The target is an RxLR effector protein from Phytophthora, or possibly one domain of it, with the sequence: MQPAFRRNVNTQDIRATPPNPSTHQASTAVLSKRPKDLFELWHEYQIGCGDLKAAKDFTAIERGANKFACSRRKVFWDVVASLVRSGFTSDAAIDKVYSVYGRQLSVSSILVALRADRKNGGHPRLRV

The starting binder is a nanobody, numbered sequentially along its chain rather than by an antibody scheme: QVQLVESGGGLVQPGGSLRLSCAASGISIRYSVMGWYRQAPGKQRELVARSGFRGITIYADSVKGRFTISRDNDKSTVYLQMNSLKPEDTAVYYCNIRYLSSGGFSVKVSWGQGTQVTVSS

Backbone model:
């Protein structure tokens, strides 16, 4: 059962104020800044983070408003999804990406490396 | 099977404080979205506070400045510190968690059973 912020409900869903809409804390279609690790990237994509909407649920307009950030992260989302489709759990897929590029690299450095490798068909250890 | 157990509710006088806890089992909460909701008699359940990872939090307007949500990933627990309580805060408080299934593709939501908070003279 998930009544939550689902529309409010007219009847004082959020606040002891007359109606409910804006206090419903609608999800915001923006990507978080500077994720700390690849697990945050994947979880934010799938389930969001706080008030930030899951990027997998962005509409075309929302993706356009976040075009460059979505484009940079898509290489990672696609690699994890491909590995999971071939039989990995998402945690194991993310660990495999880390094993290829090194856990010492920042998220942005790993994204750059993934994009560079995609130009050559993807890193051999990440291909399925 | 993710289970959530709330605790810390009770009867308190106006102006008092309570701290609610919600302990999760069966999952790490590190990358989950957790929240507190409340439902007063005759009213719909409403969001009180939500916590994502890295301190991304949201509060309902009626509790801002008085309530603080926090989490302890090592204990798989989320907290709601409630200060300056008012009779209008009387409700059953519920914890929920939104998380990924073990395969990493299904979003799941689980709710706790609720804990009563009563603010009364």
């Amino acid at each position: 059962m998930q009544p939550a912020f689902r529309r409010n409900v007219n009847t004082q869903d959020i606040r002891a104020t007359p109606p409910n809409p804006s206090t419903h804390q609608a999800s915001t279609a923006v990507l978080s800044k500077r994720p700390k690790d690849l697990f945050e990237l994947w979880h934010e994509y799938q389930i969001g983070c706080g008030d930030l909407k899951a990027a997998k649920d962005f509409t075309a307009i929302e993706r356009g408003a976040n075009k460059f950030a979505c484009s940079r992260r898509k290489v990672f989302w696609d690699v994890v999804a491909s590995l999971v489709r071939s039989g990995f759990t998402s945690d194991a897929a993310i660990d495999k990406v880390y094993s290829v590029y090194g856990r010492q690299l920042s998220v942005s450095s790993i994204l750059v490396a993934l994009r560079a490798d995609r130009k050559n068909g993807g890193h051999p250890r990440l291909r399925v | 099977q993710v289970q959530l157990v709330e605790s810390g509710g009770g009867l308190v006088q106006p102006g008092g404080s309570l701290r609610l806890s919600c302990a999760a089992s069966g999952i790490s909460i590190r990358y989950s979205v957790m929240g507190w909701y409340r439902q007063a008699p005759g009213k719909q359940r409403e969001l009180v506070a939500r916590s994502g990872f890295r301190g991304i939090t949201i509060y309902a307007d009626s509790v801002k400045g008085r309530f603080t949500i926090s989490r302890d990933n090592d204990k798989s627990t989320v907290y709601l510190q409630m200060n300056s309580l008012k009779p209008e805060d009387t409700a059953v408080y519920y914890c929920n968690i939104r998380y990924l299934s073990s395969g990493g593709f299904s979003v799941k939501v689980s709710w706790g059973q609720g804990t009563q908070v009563t603010v009364s003279s």

Every structure and binding outcome here comes from prediction, and none has been measured.

With G103L, the binder likely ranks alongside the starting design, which remains the current lead. The CDR3 glycine only grazes target V84, T89 and S90. The leucine variant sits somewhat differently and forms a backbone-to-backbone hydrogen bond with target S90. That bond does not involve the side chain, so the added bulk appears to find no use.

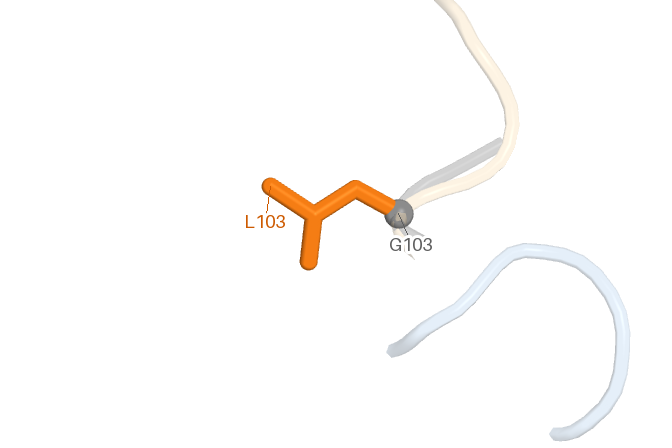
G103L, with the old binder laid onto the new pose and no target residue near enough to draw; close-ups show old side chains in gray, new ones in orange and target residues in blue. Each close-up shows one of several predicted models, with close polar atoms joined by dashes; some don't hold up in repeat predictions, and the text doesn't count them.

Y31V+F105Y is predicted to weaken binding greatly. In the current lead, Y31 of CDR1 hydrogen-bonds to target D37 and lies against D37, F39, E40 and H43, while F105 of CDR3 rests on target W42, A81 and V84. The candidate cannot be placed reliably on the target. Valine lacks both the reach and the hydroxyl of tyrosine, a plausible cause, but the two substitutions cannot be separated.

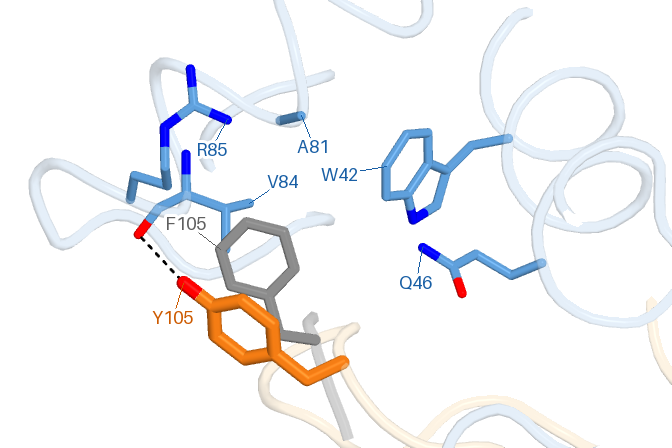
F105Y, shown with target W42, Q46, A81, V84 and R85.

If the binder is edited by Y31F+G104S, it is expected to bind far less strongly. Again no trustworthy pose emerges. Phenylalanine keeps the ring at position 31 but cannot hydrogen-bond to target D37. Serine restricts the CDR3 backbone where G104 hydrogen-bonds to target W42. Either could be responsible, although this candidate and the previous one share the loss of the Y31 hydroxyl.

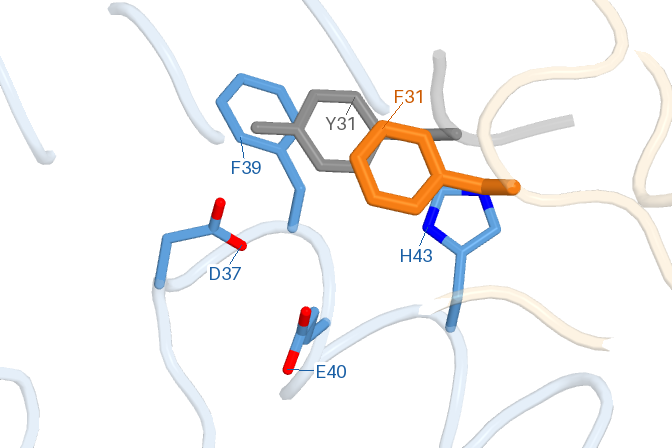
Y31F, shown with target D37, F39, E40 and H43.

When F53W+R54L is applied, the modelled interaction weakens sharply. In CDR2 of the current lead, F53 covers target E40, E44 and C49. Its neighbour R54 forms a salt bridge with target E40, lies along K36 and hydrogen-bonds to the backbone of K33 and R34. Leucine can supply none of these polar bonds, and tryptophan may crowd the site. The candidate has no dependable pose from which to apportion the loss.

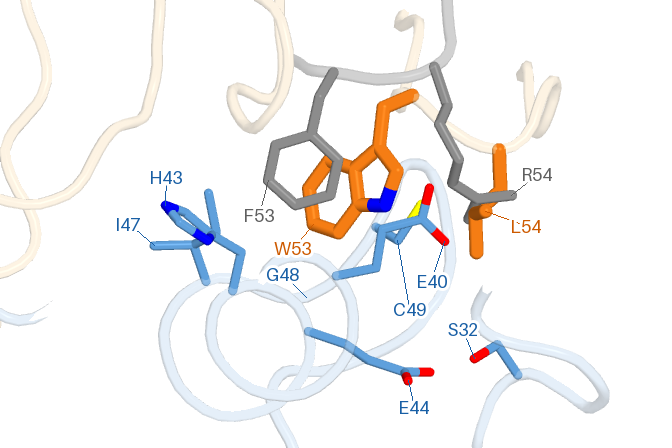
F53W+R54L, shown with target S32, E40, H43, E44, I47, G48 and C49.

The candidate carrying S102N is predicted to perform like the current lead. This CDR3 serine merely brushes target T89, and asparagine makes no consistent contact. The binder moves and loses the hydrogen bond from its G104 to target W42 at no evident cost, suggesting that this bond is dispensable.

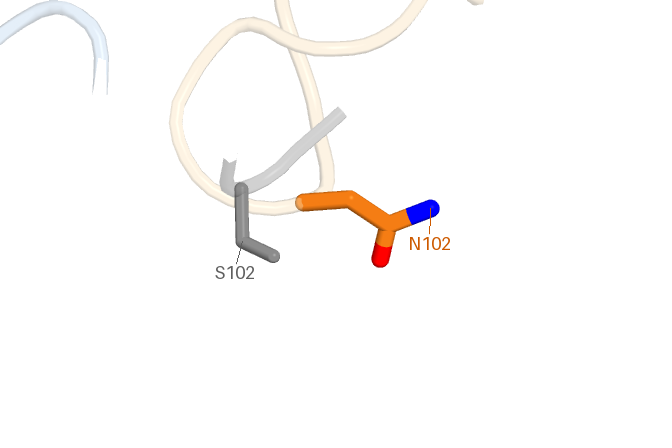
S102N, with no target residue close enough to be drawn.

With I58F, the binder likely ranks far above the current lead, and the candidate takes its place. The CDR2 isoleucine touches target Q25 and D51, whereas phenylalanine meets A26 and D51 in an adjusted pose. A broad, flat ring may cover these target loops better than a branched chain. The gain comes despite the loss of the hydrogen bond from binder R54 to the target R34 backbone, and the contacts alone do not explain its size.

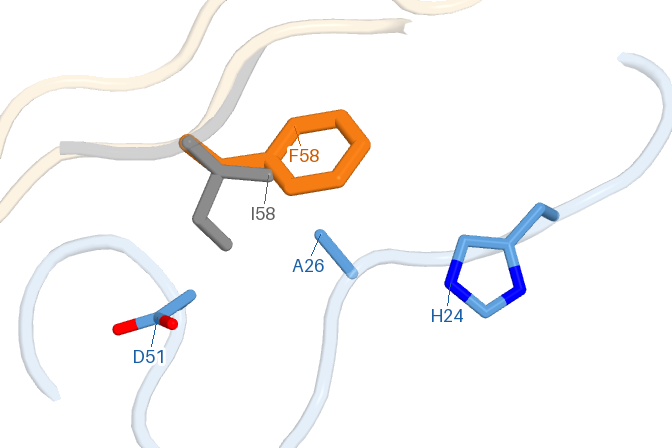
I58F, with the old binder laid onto the new pose, shown with target H24, A26 and D51.

R50K+R98Y leaves predicted binding about unchanged and is not retained. In CDR2, R50 hydrogen-bonds to the backbone of target A26 and touches G50; lysine bonds to the G50 backbone instead. In CDR3, R98 leans on target I47, while tyrosine reaches P21 and the N20 backbone. Binder R54 also gains contact with target K36, and binder G103 a backbone bond with target S90. The exchanges appear to balance.

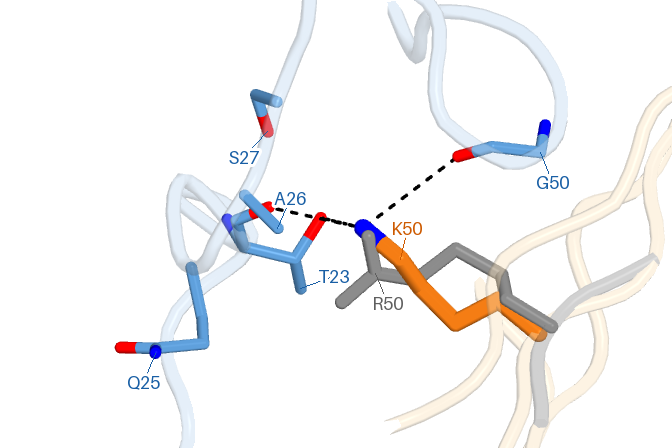
R50K, shown with target T23, Q25, A26, S27 and G50.

If the binder is edited by F105N, it is expected to bind about as strongly, so the current lead stands. In this background the CDR3 phenylalanine rests only on target V84, and asparagine makes glancing contact with V84 and S90. Giving up a large hydrophobic ring so cheaply suggests that it contributes little here.

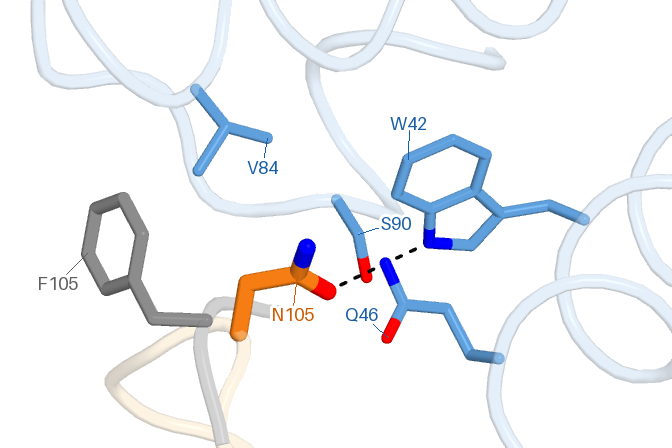
F105N, with the old binder laid onto the new pose, shown with target W42, Q46, V84 and S90.

When I56Y is applied, the modelled interaction strengthens, and this candidate becomes the current lead. The CDR2 isoleucine lies against target C49 and L52. Tyrosine keeps both contacts, extends to target S32 and hydrogen-bonds to the K33 backbone, so it probably suits a site with nonpolar surface nearby and exposed backbone beyond. As the binder resettles, its R54 regains the bond to target R34, its R50 bonds to the target Q25 backbone, and its R98 meets target T23.

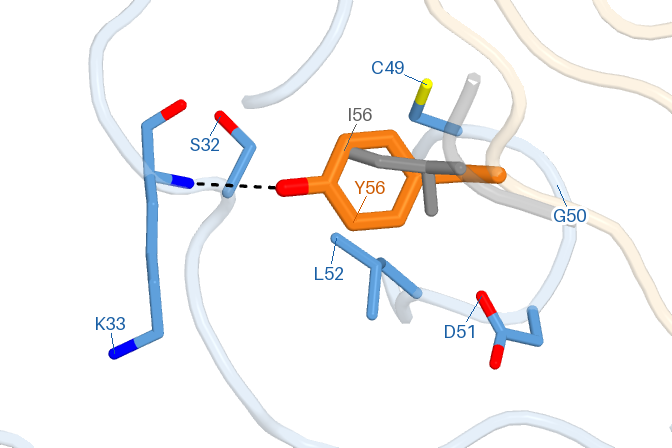
I56Y, shown with target S32, K33, C49, G50, D51 and L52.

The candidate carrying G52I+Y56I is predicted to underperform the current lead by a wide margin, and it yields no reliable pose. Restoring isoleucine at 56 removes the side chain that reaches target S32 and K33, yet earlier designs dock with that residue. Suspicion therefore falls on CDR2 position 52, where glycine sits just beside target C49 and G50 and may leave no room for a branched side chain. G52I is not tested alone, so this remains an inference.

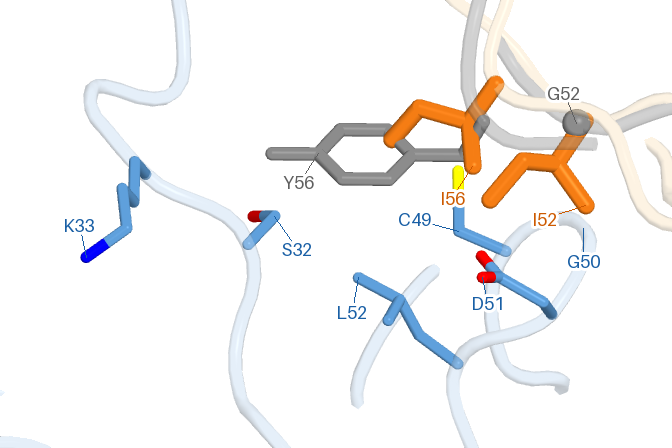
G52I+Y56I, with the variant laid onto the earlier design's pose, shown with target S32, K33, C49, G50, D51 and L52.

With S32V+V33Q, the binder likely ranks below the current lead. In CDR1, S32 only skims target I47, and its valine replacement has no lasting contact. Binder V33 nestles against target I47 and C49, whereas glutamine hydrogen-bonds to the target G50 backbone. Binder R50 switches from target Q25 to S27, and binder R98 loses target T23. Trading nonpolar contact for a polar bond may be unfavorable here, though neither substitution is isolated.

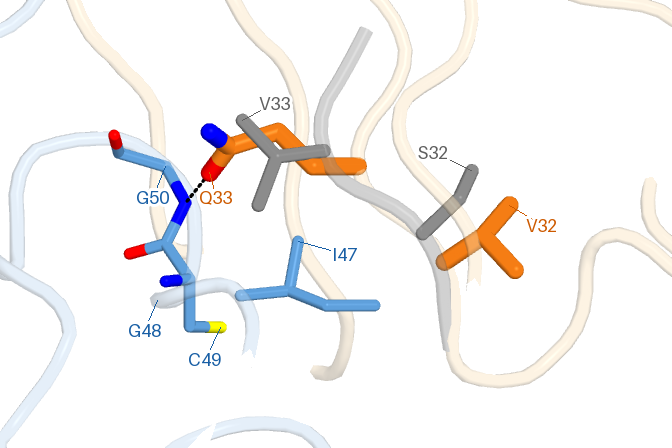
S32V+V33Q, shown with target I47, G48, C49 and G50.

S51I has no clear effect on predicted binding and is not carried forward. Serine and isoleucine alike make only marginal contact with target G50 from this CDR2 position. Binder G103 gains a backbone bond with target S90, while binder R98 loses its bond to target T23 and its hold on I47, changes that may offset each other.

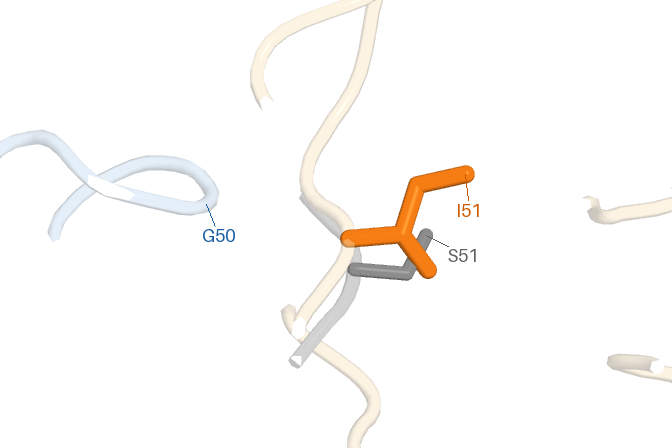
S51I, shown with target G50.

If the binder is edited by S102G+F105N, it is expected to bind more strongly, and the pair enters the current lead. Position 102 stays at the margin, near target T89. Binder F105, here lying on target W42, A81, V84 and R85, gives way to an asparagine that touches T89 and hydrogen-bonds to the S90 backbone. In the new pose, binder G103 also pairs with the target S90 backbone and framework Y37 meets target P21, while binder R98 loses its bond to target T23 and binder W111 leaves target P19. Glycine may let CDR3 bend into this arrangement. However, F105N alone is neutral in an earlier background and S102G is never tried alone, so the credit belongs to the pair.

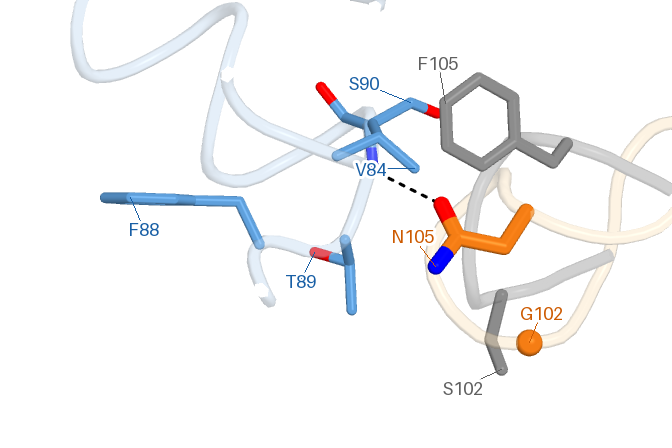
S102G+F105N, with the old binder laid onto the new pose, shown with target V84, F88, T89 and S90.

When R50S+R54Y is applied, the modelled interaction becomes much weaker. Serine at 50 still touches target G50 but no longer bonds to its backbone. Tyrosine at 54 stays against target K36 and E40, without the salt bridge or the bonds to K33 and R34. The binder is displaced, its Y56 losing target S32 and K33 and its Y37 losing target P21. Added contacts from binder V33 and F53 apparently cannot replace this polar network.

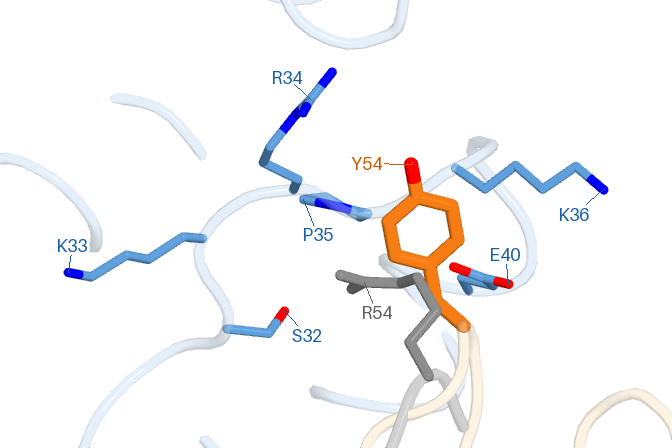
R54Y, shown with target S32, K33, R34, P35, K36 and E40.

The candidate carrying F53Y is predicted to underperform the current lead. The CDR2 ring still covers target E40 and C49, and tyrosine adds hydrogen bonds to the backbone of target E40 and E44. In the framework, R45 gains target P18 and Y37 loses target P21. These contacts do not readily explain the decline; possibly burying the hydroxyl costs more than its bonds return.

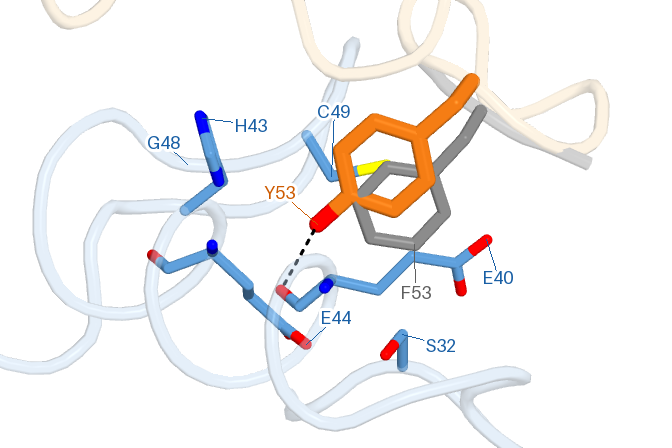
F53Y, shown with target S32, E40, H43, E44, G48 and C49.

With R54Y alone, the binder likely ranks far below the current lead. Tyrosine retains contact with target E40 but loses the salt bridge, the contact with K36 and the backbone bonds to K33 and R34. The binder moves, its F53 gaining target H43 and its R50 losing the bond to target G50. Replacing this arginine is thus enough for a large predicted loss. Its charge and hydrogen-bond donors are the probable reason, consistent with both paired candidates that remove it.

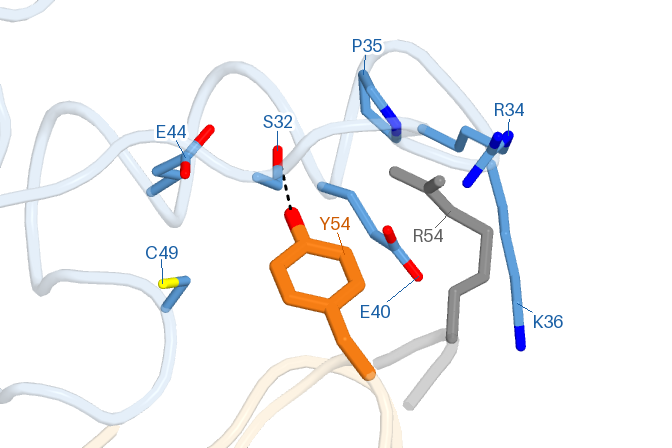
R54Y, shown with target S32, R34, P35, K36, E40, E44 and C49.

The best design overall carries I56Y+I58F+S102G+F105N. It has a confidently modelled interface and is predicted to bind far better than the starting nanobody. Its sequence is: QVQLVESGGGLVQPGGSLRLSCAASGISIRYSVMGWYRQAPGKQRELVARSGFRGYTFYADSVKGRFTISRDNDKSTVYLQMNSLKPEDTAVYYCNIRYLSGGGNSVKVSWGQGTQVTVSS

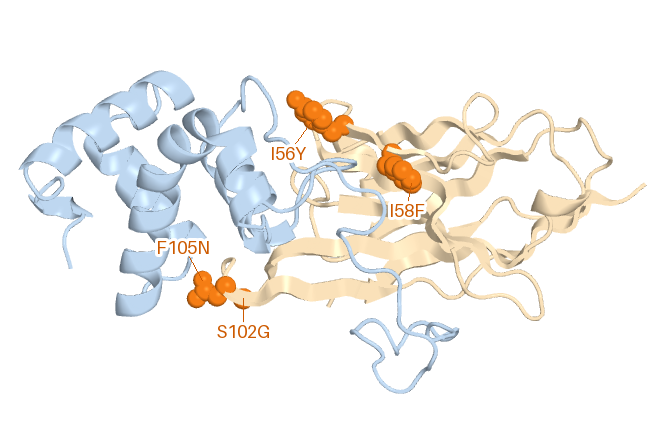
The whole final complex, with the target in pale blue, the binder in pale orange and the side chains that differ from the start as orange spheres.

Against this target, the predictions favor a binder anchored largely through CDR2. Position 54 calls for arginine, which pairs with target E40 and bonds to the K33 and R34 backbone; binder R30 forms a further salt bridge to E40. Aromatic residues are preferred nearby: phenylalanine at 53 over target E40 and C49, tyrosine at 56 spanning target C49, L52, S32 and K33, and phenylalanine at 58 against target A26 and D51. On evidence from paired substitutions only, Y31 is worth keeping for its bond to target D37, as are glycine at 52 and valine at 33. The latter joins binder R98, L100 and V107 around target I47. In CDR3, glycine at 102 together with asparagine at 105 is favored, with binder residues 103 to 105 hydrogen-bonding at target S90 and D91.

The predictions argue against replacing R54, adding a hydroxyl at 53 and, less certainly, adding bulk at 52 or removing the hydroxyl at 31. The larger side chains tried at 51, 102 and 103 bring no predicted gain, and a new hydrogen bond is not in itself a sign of a better design.